Biochemist: The target is an antitoxin Xre-like helix-turn-helix domain-containing protein from Aeromonas: MAATASLPRQQPAVDPSKALPVVFRILDKWQCSTDEQLRLLGITSRSTLNKYKEASGGIRLSADLQERMSYLLNIHKSLRLLFSLDESIYGWVRKPNSHPFFAGRSAMEVMQGGRVADLYEVATRLHAWRGEMA

The starting minibinder is: DRRRRAAEELNELIDEALEYPDDEDFQDKLEEILAAVLEDPERMGLEERAEDLAEAIREYKRRR

Structural biologist: All structures and binding changes here are computed, and none is confirmed by measurement.

Biochemist: In the binder's first helix, L10 packs on target V14. Does L to Y at position 10 do anything to binding?

Structural biologist: Yes, it is predicted to weaken it greatly. No reliable bound pose emerges, perhaps because tyrosine is too bulky here. We keep the starting design as the baseline.

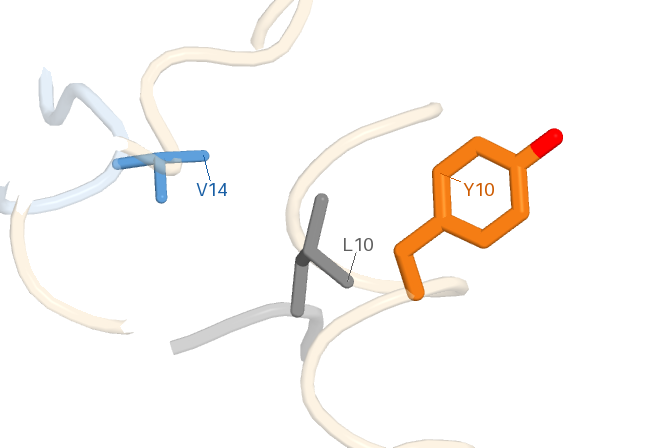
L to Y at position 10 near target V14, overlaid on the baseline pose, with the old side chain gray, the new one orange and target residues blue. Dashes in these pictures mark polar contacts in a single prediction; the discussion ignores those that don't recur across predictions.

Biochemist: In the second helix, E24 forms a salt bridge with target R80 but lies near the like-charged target D86. What affinity change is expected for E to I at position 24?

Structural biologist: A large predicted decrease, with no dependable pose. Losing the salt bridge probably outweighs any relief from repulsion.

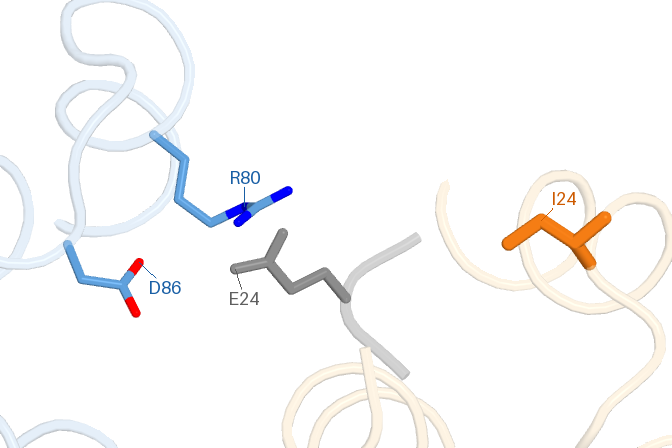
E to I at position 24, overlaid on the baseline pose, with target R80 and D86.

Biochemist: L30 rests against target V22. Tell me whether L to F at position 30 gains or loses affinity.

Structural biologist: It gains predicted affinity. The partner is still V22, and the broader ring may cover that nonpolar side chain more fully. This becomes the baseline.

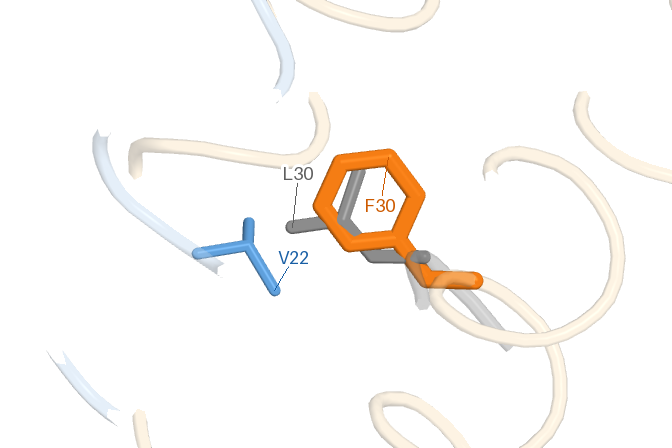
L to F at position 30, with target V22.

Biochemist: Q27 only grazes target R25 in this baseline. Is Q to E at position 27 tolerated without loss of affinity?

Structural biologist: No, predicted affinity drops sharply and the pose becomes uncertain. An acid near arginine looks attractive, so the contacts don't explain this.

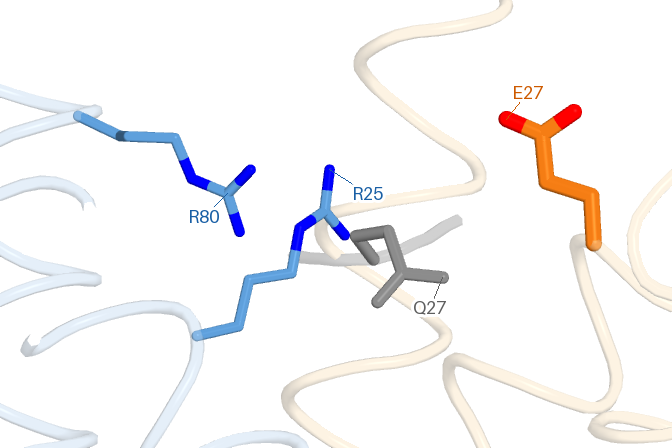
Q to E at position 27, overlaid on the baseline pose, with target R25 and R80.

Biochemist: D1, at the binder's tip, brushes target Q11. Does the design with D to L at position 1 bind less well than the baseline?

Structural biologist: Yes, far less well in the prediction. Leucine makes no lasting target contact, and the binder shifts. Aspartate may help cap the first helix, though that is a guess.

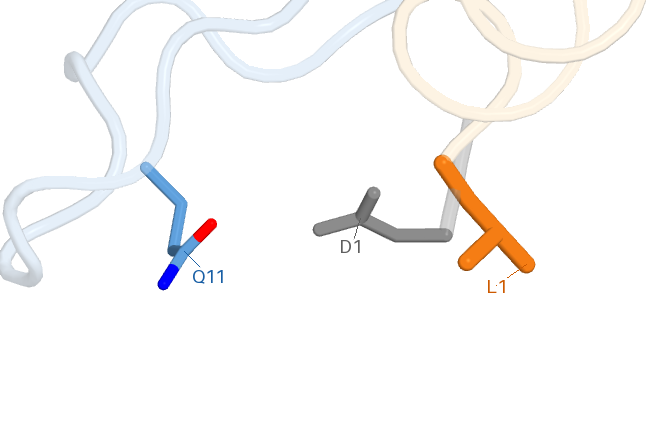
D to L at position 1, with target Q11.

Biochemist: Back to Q27 and its glancing contact with target R25. What happens to binding with Q to Y at position 27?

Structural biologist: It is expected to deteriorate badly, with no trustworthy pose. As with glutamate, the small original contact doesn't account for the loss.

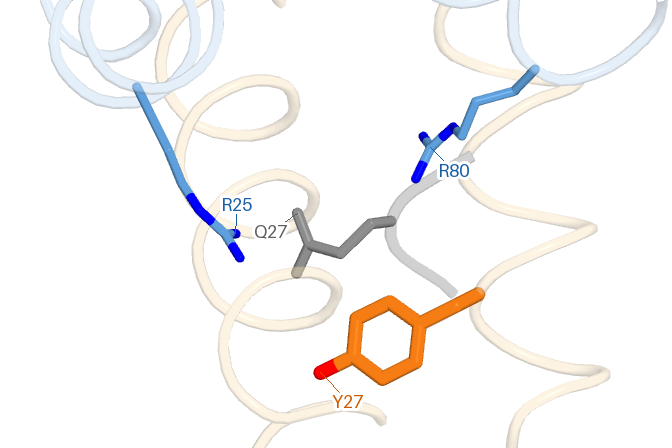
Q to Y at position 27, overlaid on the baseline pose, with target R25 and R80.

Biochemist: R4, in the first helix, lies against target P12. Does R to L at position 4 affect binding at all?

Structural biologist: Yes, predicted binding is much weaker, and the binder finds no convincing placement. Leucine may lack the reach or charge this position needs.

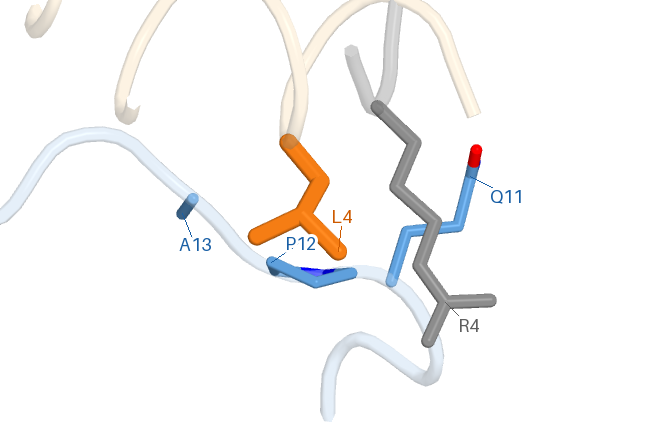
R to L at position 4, overlaid on the baseline pose, with target Q11, P12 and A13.

Biochemist: N11 hydrogen-bonds to the backbone of target A13 and D15, and touches target V14 and K18. What is the expected affinity change for N to W at position 11?

Structural biologist: A large computed decrease. Tryptophan touches target V14, D15 and K18, but both backbone bonds disappear, and the binder's own D15 stops packing on K18. A small amide can donate and accept hydrogen bonds along an exposed loop, which the ring apparently cannot match.

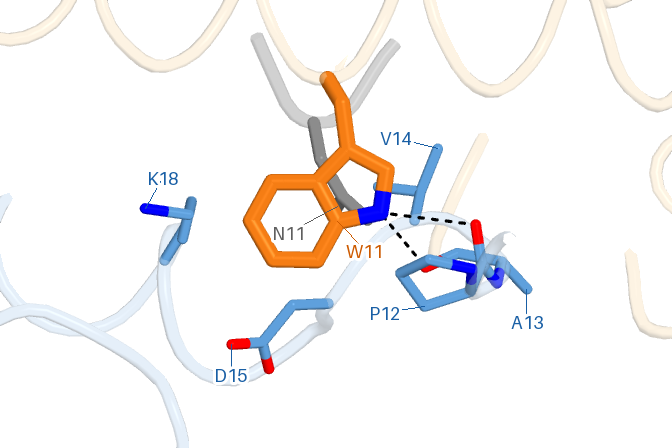
N to W at position 11, with target A13, V14, D15 and K18.

Biochemist: I14 packs on target K18. Does I to Q at position 14 gain or lose affinity?

Structural biologist: It loses predicted affinity. Glutamine still meets K18, but binder R4 loses its contact with target P12. Lysine's hydrocarbon stem may prefer a nonpolar neighbour.

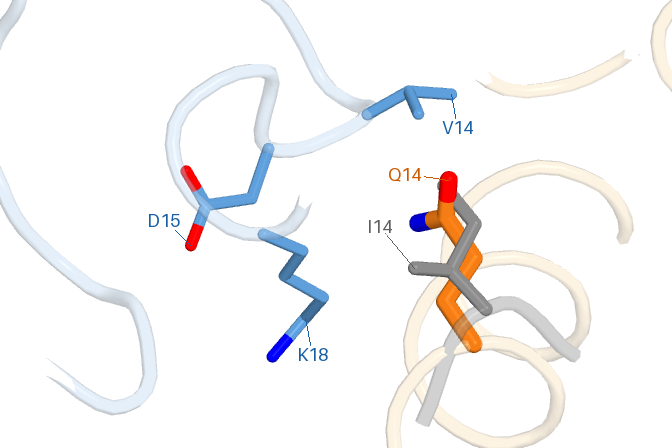
I to Q at position 14, with target V14, D15 and K18.

Biochemist: Return to R4, against target P12. Is R to Q at position 4 tolerated?

Structural biologist: No, the predicted loss is large, again without a reliable pose. Neither a polar nor a nonpolar replacement serves, suggesting that arginine's length or charge matters.

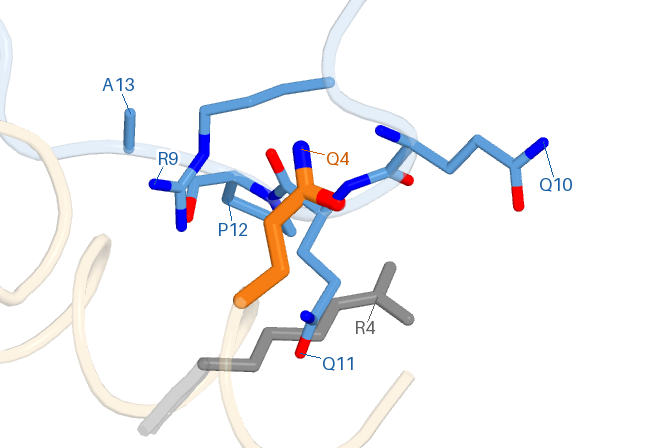
R to Q at position 4, overlaid on the baseline pose, with target residues R9 through A13.

Biochemist: E31, in the second helix, contacts target V22 and L73. Does the design with E to I at position 31 bind less well than the baseline?

Structural biologist: No, it is predicted to bind better. Isoleucine keeps both partners, and binder L38 now reaches target L73, although binder E32 loses its salt bridge with target K77. The likely benefit is removing a charge from a hydrophobic patch. The baseline now carries F30 and I31.

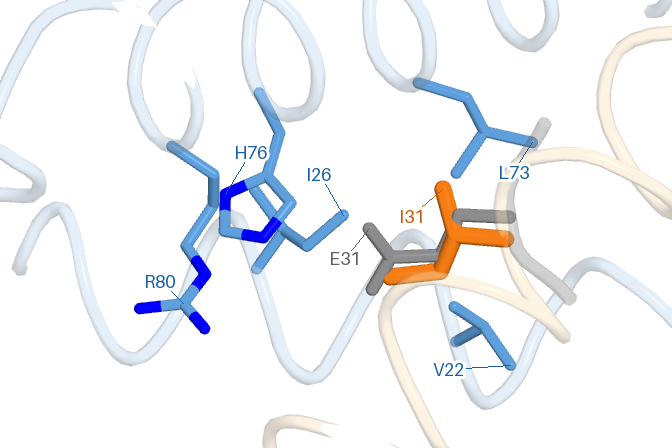
E to I at position 31, with target V22, I26, L73, H76 and R80.

Biochemist: L34 sits on target A19 and V22. What happens to binding with L to V at position 34?

Structural biologist: Modelled binding deteriorates greatly. Valine keeps A19 but loses V22, so the shorter side chain probably leaves a gap in the interface.

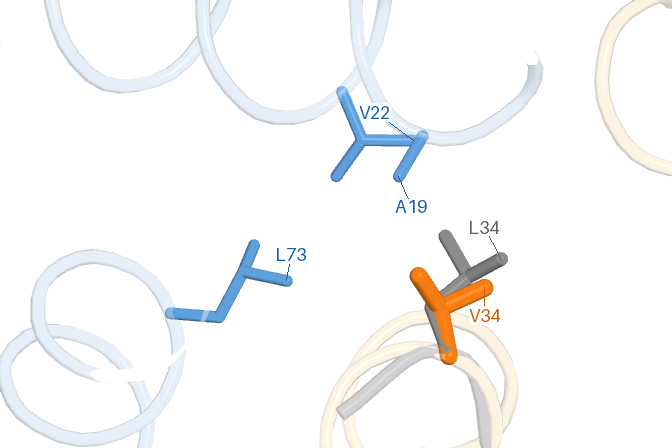
L to V at position 34, with target A19, V22 and L73.

Biochemist: A36, also in the second helix, has no consistent target contact. Does A to P at position 36 do anything to binding?

Structural biologist: Not really, it's about neutral in the prediction. Proline makes no steady contact either. Elsewhere, binder E24 and E39 gain hydrogen bonds to target Y90 and S70 respectively, and E32 regains its salt bridge with target K77, while binder A35 leaves target L73. These changes may offset each other and any strain proline puts on the helix. We keep alanine.

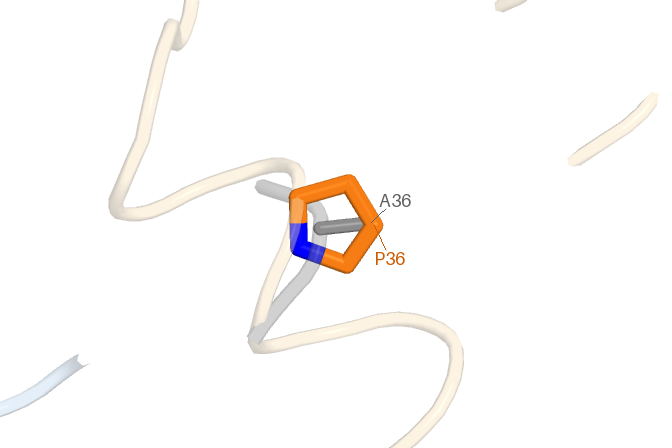
A to P at position 36, with no target residue close enough to be drawn.

Biochemist: Take L10 again, on target V14. What affinity change is expected for L to F at position 10?

Structural biologist: A predicted decrease. Phenylalanine still touches V14, but binder L38 loses target L73. Together with tyrosine, this suggests that aromatic rings fit here less well than leucine.

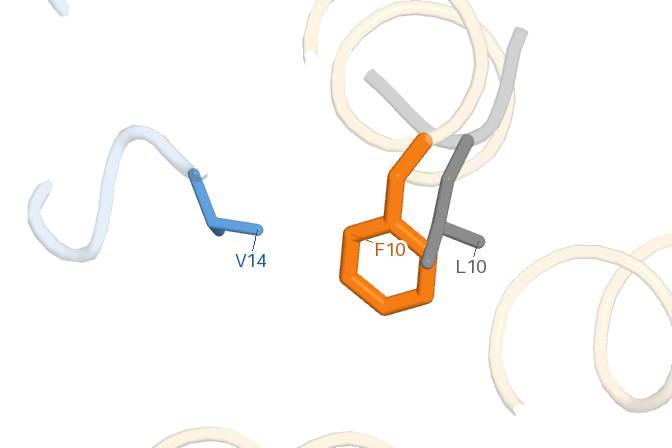
L to F at position 10, with target V14.

Biochemist: A35 touches target L73. Tell me whether A to I at position 35 gains or loses affinity.

Structural biologist: It gains, by the prediction. Isoleucine reaches both L73 and N74 of the target, probably filling space that alanine leaves open. Binder E32, V37 and E39 gain contacts with target K77, P16 and S70 respectively, while binder L38 gives up target P16 and L73. I35 joins the baseline.

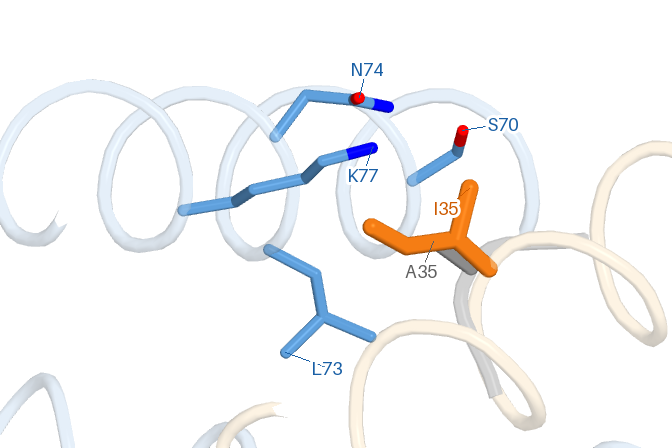
A to I at position 35, with target S70, L73, N74 and K77.

Biochemist: In this baseline, Q27 hydrogen-bonds to target R25. Is Q to E at position 27 tolerated here?

Structural biologist: No, predicted affinity falls. Glutamate forms a salt bridge with R25, and binder E24 gains a backbone hydrogen bond with target R80, but binder I31 loses target L73. The new pairing may come at the expense of nearby packing. Glutamine is favored over glutamate in both backgrounds.

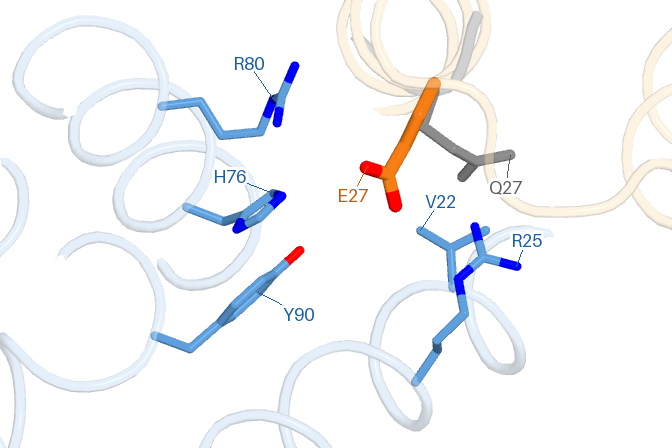
Q to E at position 27, with target V22, R25, H76, R80 and Y90.

Biochemist: I35 lies against target L73 and N74. Does the design with I to V at position 35 bind less well than the baseline?

Structural biologist: No, it is predicted to bind about as well. Valine keeps both partners, though binder L46 loses target V14. The smaller branched side chain seems sufficient, but the baseline keeps isoleucine.

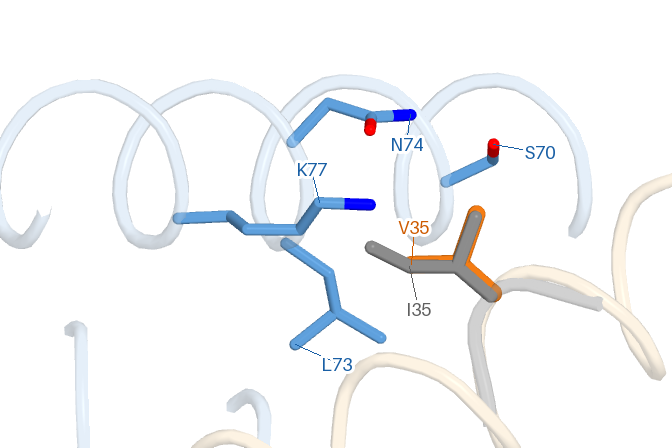
I to V at position 35, with target S70, L73, N74 and K77.

Biochemist: Which design comes out best overall?

Structural biologist: The one with three mutations: L to F at position 30, E to I at position 31 and A to I at position 35. It is predicted to bind far better than the start, with a confidently modelled interface. Its sequence is: DRRRRAAEELNELIDEALEYPDDEDFQDKFIEILIAVLEDPERMGLEERAEDLAEAIREYKRRR

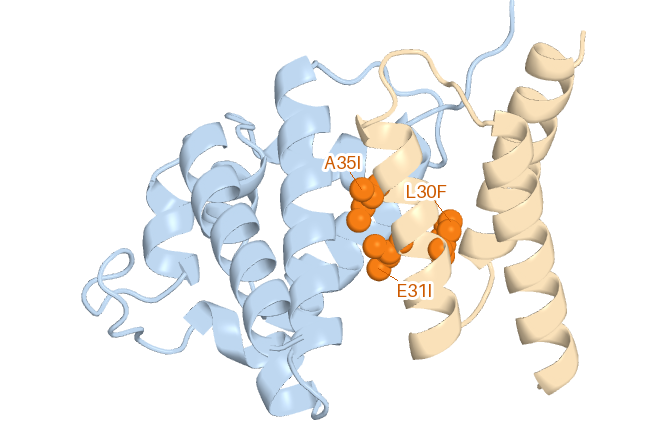
The whole final complex, with the target pale blue, the binder pale orange and side chains that differ from the start as orange spheres.

Biochemist: So what does this target want from a binder?

Structural biologist: The predictions favor a hydrophobic face on the binder's second helix, covering target A19, V22 and L73. That means phenylalanine at 30, isoleucine at 31, leucine at 34, and isoleucine or valine at 35. Binder V37 and L38 extend this face, though neither is varied here.

Along the first helix, they favor arginine at 4 against target P12, leucine at 10 on target V14, asparagine at 11 for the target's loop backbone, and isoleucine at 14 beside target K18. At the edges, they favor aspartate at 1, glutamate at 24 for target R80, and neutral glutamine at 27 for target R25.

They argue against aromatics at 10, 11 or 27, shortening the side chain at 4 or 34, and making 14 polar. They also caution against adding an acid just because an arginine is near, since a design can gain a salt bridge and still lose predicted affinity.